Student: A helical methionine, with a tryptophan close by, marks this site on a sulfurtransferase TusA family protein from Thermodesulfobacteriota.

The target sequence is: MHSSCPEHWEFDDEFDGGEETCGRVIINLHAYVKALPPGTRLLLISSDPAAPAEFAAWCRMTRNALLDAAHPYYLIQLKPHLLNNPEEGEVTWPTRSA

The starting minibinder is: SSEYERRKRELIRMYRRAGMSTRPLENMLHFADDIFEDIKREAAREEHEEAERFKERVLLSILREFRRELRREARRRARRRSQ

In silico complex, binder last:
């Protein structure tokens, strides 16, 4: 009938692309994950027919892992370390003492 | 220059001729450029051509979205003239 998110998937957060094209989803997703803890497991949702190929490409290029896919659902494992280099005196991932 | 650059210039001219602000379009394109610069920094050297093609697909889709908005405004103006 309609697909549902696989029940055995475990994730920490979700990102719903809604009705946006996969390209728009990708640029917003990339910005969104910058604020997430390293290693976050993320559920992506997109009904765009291009999503299987585009999310796989994004994961490959950014070194994140596409663990599983059941369109329109995609299970992503964010890498445990951001590529940003702290030698510049700036931390671009969560290290705040809150 | 690329097909994207030509279409962008055309769309900006159409927005200006219609009296619509180009700032939302320009902001979105700049945001996308920044994101893709960051993606390319993470990508392996062998993936840079793929990243460029990916970027162009995204930028073109943004232009299509803004062109739809322009068309909606043109239709509103045509309806007012035809009343």
């Amino acid at each position: 009938m309609h697909s549902s998110c696989p029940e055995h998937w475990e994730f920490d957060d979700e990102f719903d692309g809604g009705e946006e094209t996969c390209g728009r989803v990708i640029i917003n997703l990339h910005a969104y994950v910058k604020a997430l803890p390293p290693g976050t497991r993320l559920l992506l949702i997109s009904s765009d027919p291009a999503a299987p190929a585009e999310f796989a490409a994004w994961c490959r290029m950014t070194r994140n892992a596409l663990l599983d896919a059941a369109h329109p659902y995609y299970l992503i494992q964010l890498k445990p370390h951001l590529l940003n280099n702290p030698e510049e005196g700036e931390v671009t991932w969560p290290t705040r003492s809150a | 220059s690329s097909e994207y650059e030509r279409r962008k210039r055309e769309l900006i001219r159409m927005y200006r001729r219609a009296g619509m602000s180009t700032r939302p379009l320009e902001n979105m394109l700049h945001f996308a450029d920044d994101i893709f610069e960051d993606i390319k920094r993470e990508a392996a050297r062998e993936e840079h051509e793929e990243a460029e093609r990916f970027k162009e697909r995204v930028l073109l889709s943004i232009l299509r979205e803004f062109r739809r908005e322009l068309r909606r405004e043109a239709r509103r103006r045509a309806r007012r003239r035809s009343q």

How do they fit together?

Tutor: Every structure and binding effect here comes from computation, and none from measurement. On the binder's second helix, hydrophobic residues gather around target Ile27, while Asp38 and Glu42 form salt bridges with target Lys34. A loop passes target Met61, and the third helix runs back toward target Arg24. This design is our initial running best.

Student: What does the first round give, with valine in place of Ile39 on the binder's second helix?

Tutor: Predicted binding is about the same, so isoleucine stays. Ile39 rests against target His30, Met61 and Thr62. Valine, a carbon shorter, lets go of Met61 but keeps the others, which apparently suffices.

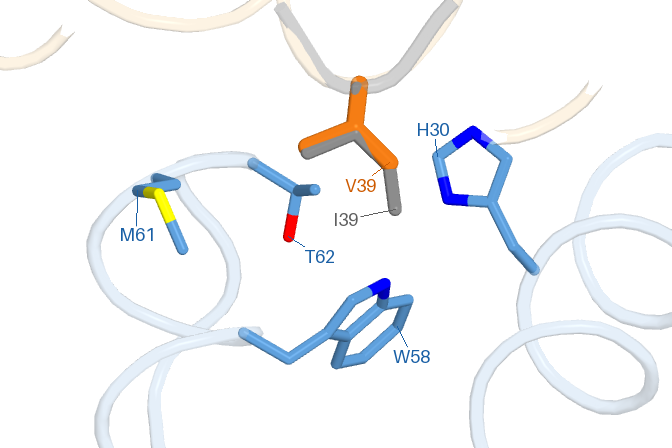
Valine (orange) in place of binder Ile39 (gray), with target His30, Trp58, Met61 and Thr62 in blue. Throughout, dashed lines are the polar contacts of just the one model drawn; the description keeps to bonds found in a majority of the models.

Student: And glutamate in place of Ala43, in the binder's loop?

Tutor: That is predicted to destabilize the complex greatly. Ala43 lies against target Met61, and their backbones share a hydrogen bond. The variant cannot be placed reliably on the target, so I can only infer that a longer, charged side chain suits this close approach poorly.

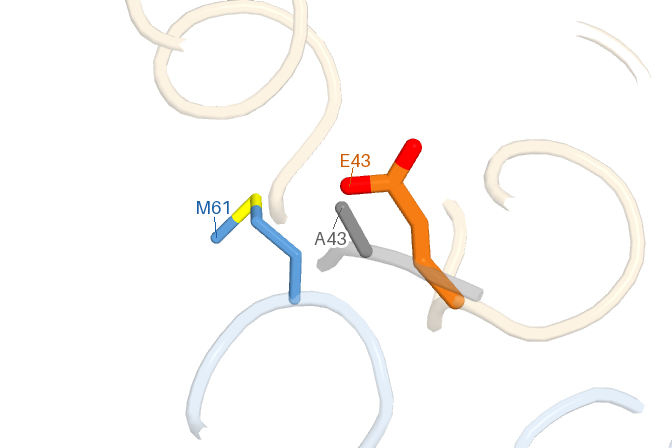
Glutamate in place of binder Ala43, beside target Met61.

Student: What about histidine in place of binder Ile39?

Tutor: By the model, it is far less likely to bind, and no dependable arrangement emerges. A flat, polar ring probably fits badly where isoleucine nestles among target His30, Met61 and Thr62.

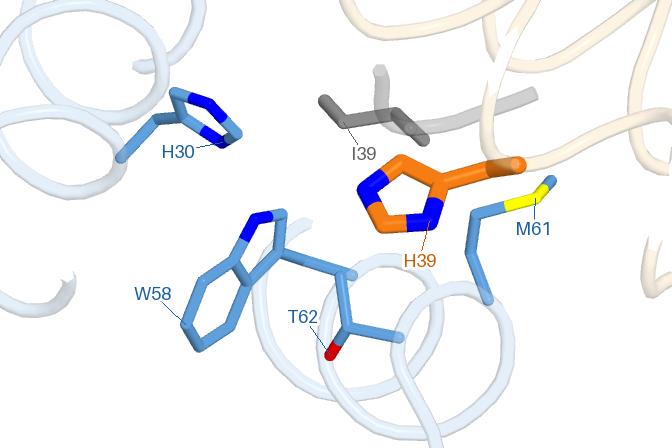
Histidine in place of binder Ile39, with target His30, Trp58, Met61 and Thr62.

Student: How does glutamine in place of binder Ile39 fare?

Tutor: Predicted binding is much weaker, with the new contacts uncertain. Glutamine is flexible, but its amide needs hydrogen-bond partners, which the space around isoleucine may not offer.

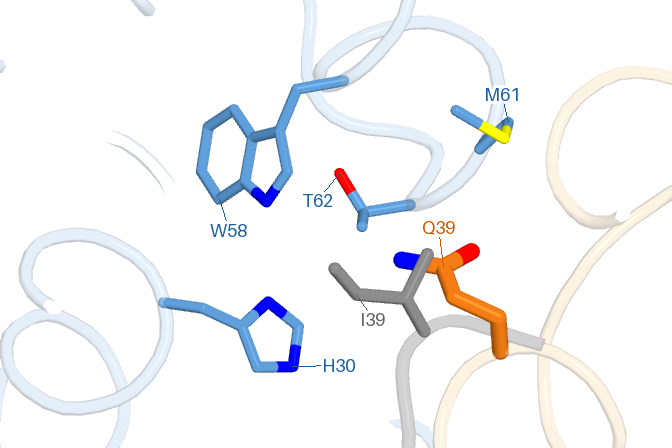
Glutamine in place of binder Ile39, overlaid on the earlier design's pose with target His30, Trp58, Met61 and Thr62.

Student: And arginine in place of binder Ile39?

Tutor: This too is predicted to destabilize the complex severely, leaving no trustworthy structure. Since valine is tolerated while histidine, glutamine and arginine are not, the position seems to need a compact, nonpolar side chain.

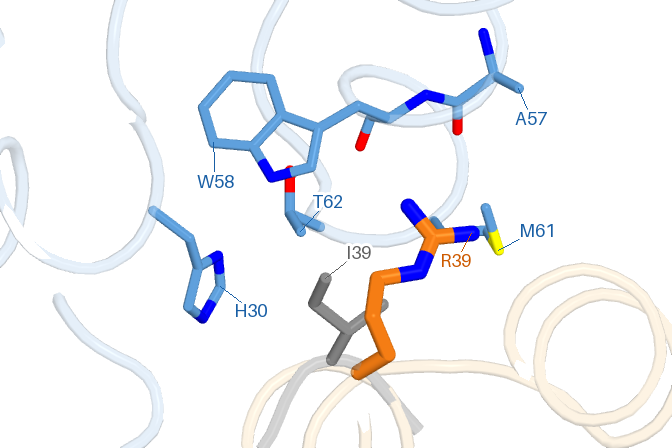
Arginine in place of binder Ile39, superimposed on the earlier design's pose near target His30, Trp58, Met61 and Thr62.

Student: What happens with glutamine in place of Ala44, in the binder's loop?

Tutor: Predicted binding hardly moves. Either residue only grazes target Arg63, and binder Ile39 loses touch with target Met61 at no evident cost. The starting design remains the running best.

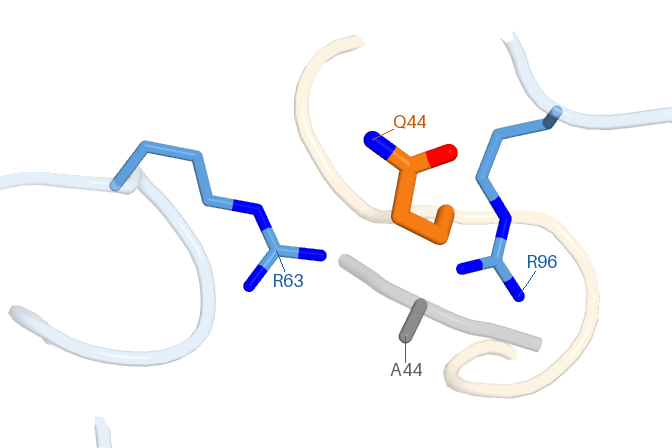
Glutamine in place of binder Ala44, with target Arg63 and Arg96.

Student: Suppose the binder's second helix has tyrosine in place of Glu42.

Tutor: The model finds it about as likely to bind. Salt bridges to target Lys34 and Lys79 give way to tyrosine lying against target His30, Thr62 and Lys79. The added packing may offset the lost charge pairing.

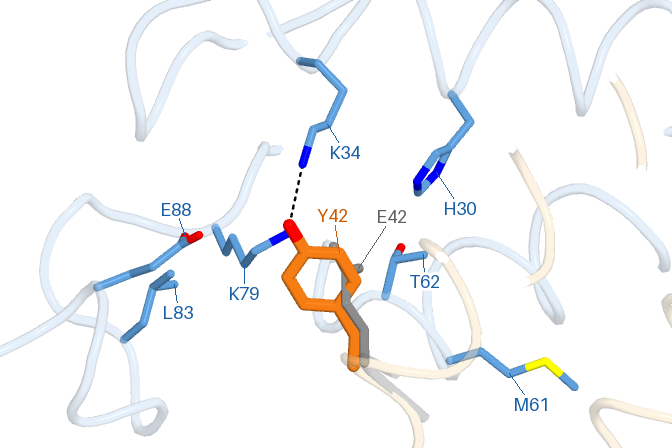
Tyrosine in place of binder Glu42, with target residues including His30, Lys34, Thr62 and Lys79.

Student: On the binder's third helix, what does arginine in place of Phe54 do?

Tutor: It makes predicted binding far weaker. Phenylalanine sits against target Ile26, Glu54 and Met61, whereas the variant has no convincing placement. Arginine could in principle pair with that glutamate, but burying a charge beside isoleucine and methionine probably costs too much.

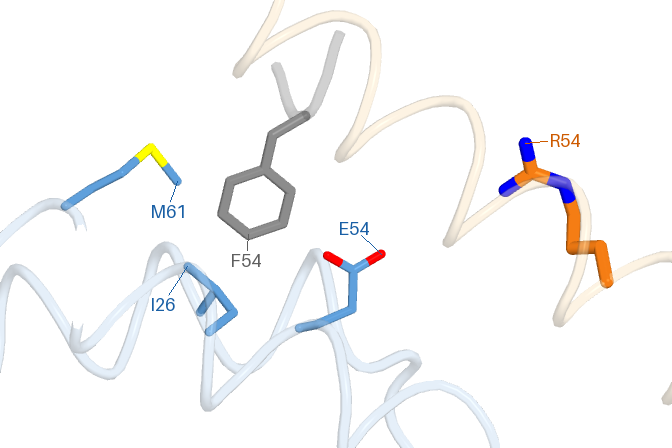
Arginine in place of binder Phe54, laid over the earlier design's pose with target Ile26, Glu54 and Met61.

Student: Further along that helix, how about valine in place of Ile62?

Tutor: The complex is predicted to be about as stable. Both side chains merely brush target Ile27, so there seems little to lose by trimming a carbon.

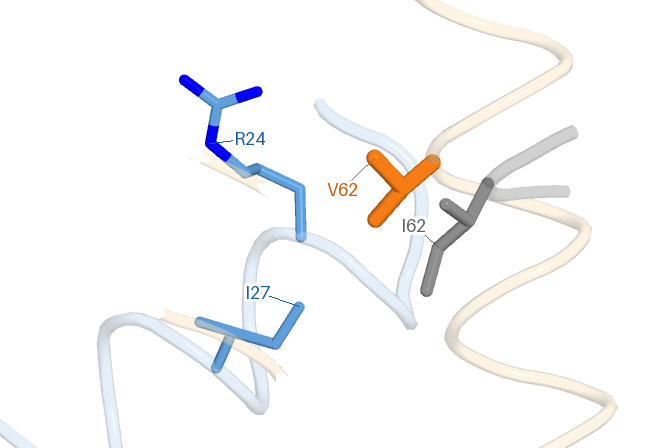
Valine in place of binder Ile62, near target Arg24 and Ile27.

Student: And glutamine in place of Glu50, on the same binder helix?

Tutor: Predicted binding is essentially unchanged. The salt bridge to target Arg60 disappears, leaving glancing contact with Arg60 and Met61, and binder Glu42 comes away from target Thr62. The bridge may be worth little because water competes for both charges.

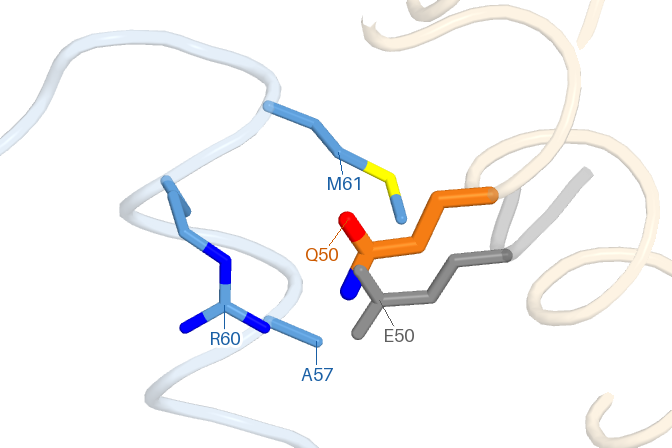
Glutamine in place of binder Glu50, with target Ala57, Arg60 and Met61.

Student: What comes of leucine in place of Phe36, on the binder's second helix?

Tutor: Predicted binding is stronger, and this variant becomes the running best. Leucine meets target Ile27 as phenylalanine does, while binder Ile39 now reaches target Trp58. Perhaps the smaller side chain lets the helix settle more snugly while keeping the patch hydrophobic.

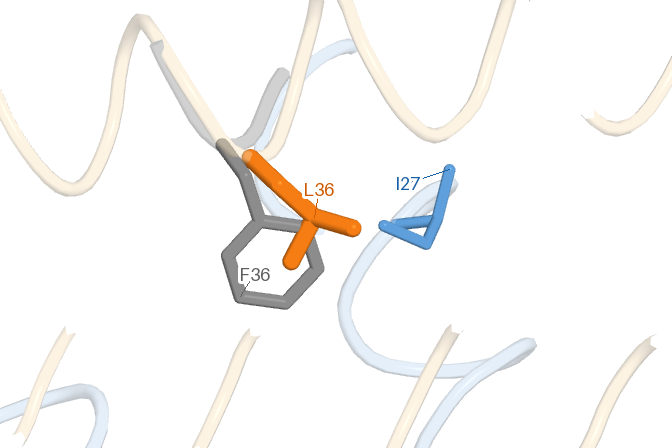
Leucine in place of binder Phe36, beside target Ile27.

Student: With Leu36 carried forward, what about serine in place of Glu65 on the binder's third helix?

Tutor: This replacement is predicted to stabilize the complex, and it joins the running best. Glutamate forms a salt bridge with target Arg24 and a hydrogen bond with target Thr21. Serine still touches Thr21 but makes hydrogen bonds to target Glu20 and Arg24. Binder Phe66 also comes against Arg24, and binder Arg68 bonds to the backbone of target Glu19. A short hydroxyl side chain, able to donate and accept hydrogen bonds, plausibly suits this acidic loop better than another negative charge.

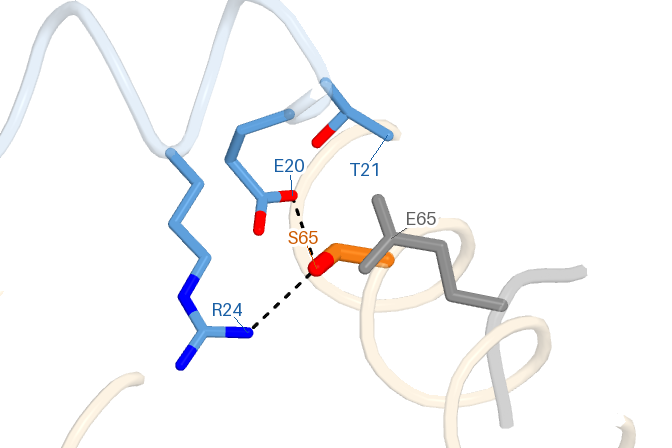
Serine in place of binder Glu65, with target Glu20, Thr21 and Arg24.

Student: The binder now has Leu36 and Ser65. What does glutamate in place of the neighboring Arg64 do?

Tutor: By the model, it is no more or less likely to bind, so arginine stays. Glutamate leans on target Thr21, which arginine only skims, and binder Ile62 gains contact with target Ile27. However, binder Leu36 and Val58 leave Ile27, and binder Arg68 loses its hydrogen bond. These shifts may cancel.

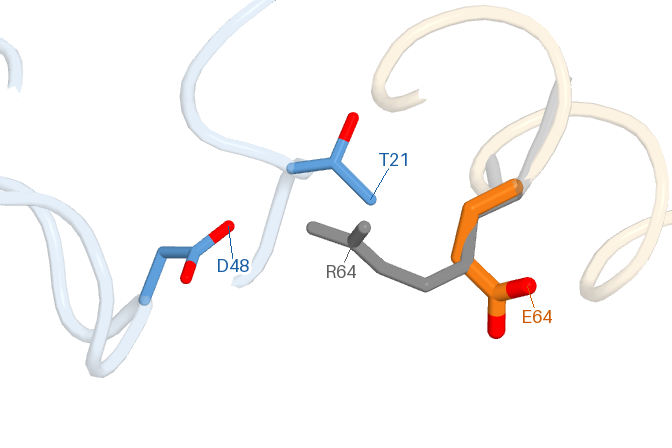
Glutamate in place of binder Arg64, with target Thr21 and Asp48.

Student: How does the round with phenylalanine in place of Lys40, on the binder's second helix, turn out?

Tutor: Predicted binding stays level, and lysine is kept. Neither residue touches the target consistently, so the ring appears to find no useful partner. The backbone hydrogen bond between binder Ala43 and target Met61 drops out without apparent penalty.

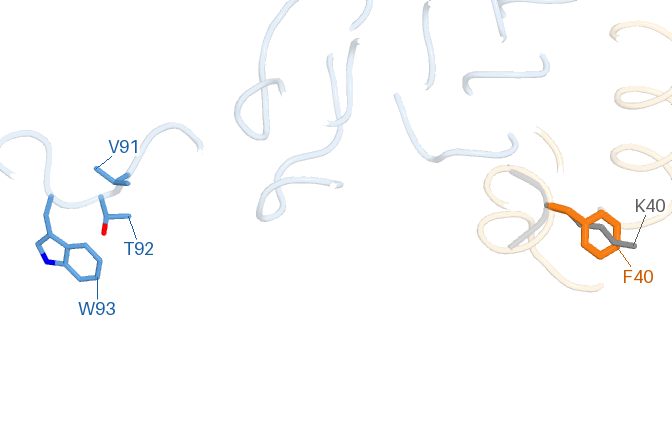
Phenylalanine in place of binder Lys40, with target Val91, Thr92 and Trp93.

Student: And phenylalanine in place of binder Glu50?

Tutor: The predicted stability is similar, so the running best stands. The ring covers target Ala57, Arg60 and Met61, giving up glutamate's salt bridge to Arg60, which binder Glu47 takes over. Binder Glu42 gains a backbone hydrogen bond to target Arg63, while binder Ala43 loses its own to Met61. With glutamine also tolerated, this position looks permissive.

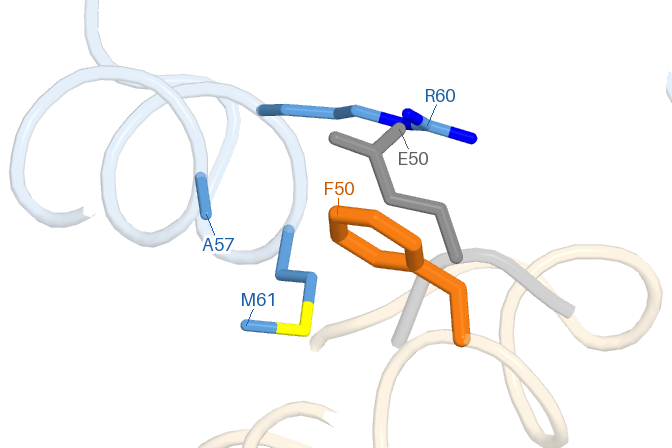
Phenylalanine in place of binder Glu50, beside target Ala57, Arg60 and Met61.

Student: What about glutamine in place of Glu69, on the binder's third helix?

Tutor: It leaves predicted binding much as it is and is not adopted. A salt bridge with target Arg24 fades to a faint touch, suggesting that this charge pair is also dispensable.

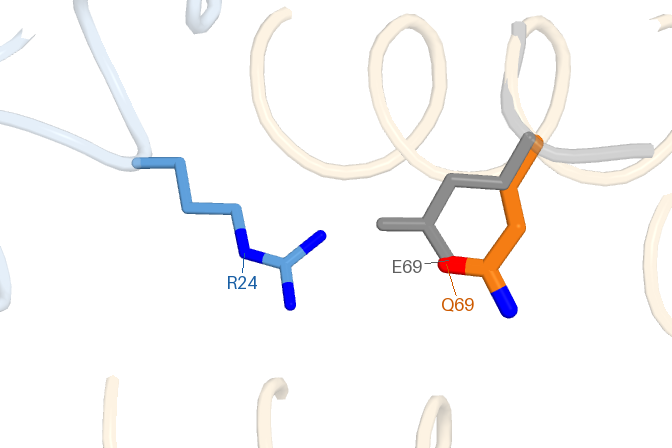
Glutamine in place of binder Glu69, near target Arg24.

Student: And next to it, leucine in place of binder Arg68?

Tutor: The model rates it about equally likely to bind, so arginine remains. Leucine's side chain cannot make the hydrogen bond to the backbone of target Glu19, and it scarcely reaches target Thr21. That bond therefore seems unlikely to explain the benefit of binder Ser65.

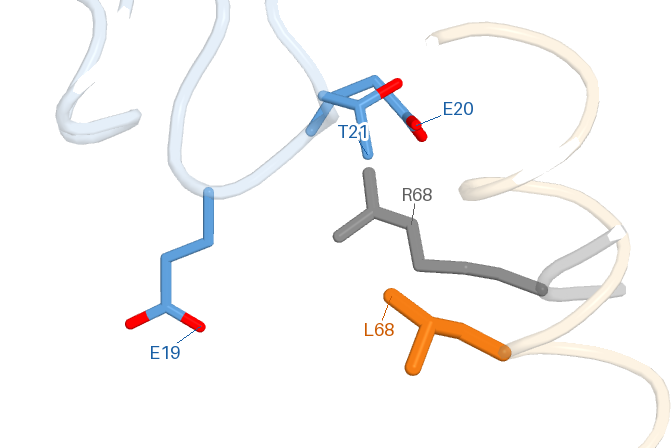
Leucine in place of binder Arg68, with target Glu19, Glu20 and Thr21.

Student: Which variant stands as the best overall?

Tutor: The one with leucine in place of Phe36 and serine in place of Glu65. Its predicted binding is far stronger than the starting design's, and its interface is modelled with confidence.

Its sequence is: SSEYERRKRELIRMYRRAGMSTRPLENMLHFADDILEDIKREAAREEHEEAERFKERVLLSILRSFRRELRREARRRARRRSQ

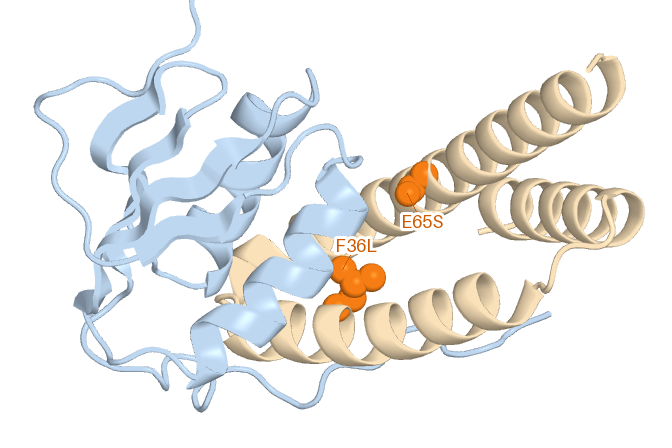
The whole final complex, with the target pale blue, the binder pale orange, and binder Leu36 and Ser65 side chains as orange spheres.

Student: So what does this target want from a binder?

Tutor: The predictions favor a closely fitted hydrophobic center. Binder Met28, Phe31, Ala32, Ile35, Leu36 and Val58 surround target Ile27. Of these, only position 36 is varied, and there leucine is preferred to phenylalanine. Around target Trp58 and Met61, they favor isoleucine or valine at binder position 39, phenylalanine at 54 and a small alanine at 43.

Near target Glu20, Thr21 and Arg24, they favor a short, hydrogen-bonding serine over glutamate at binder position 65. Salt bridges flank the center, but those from binder positions 42, 50 and 69 can each be traded away with little predicted effect.

Above all, the predictions favor keeping polar or charged side chains out of binder position 39, glutamate out of 43 and arginine out of 54.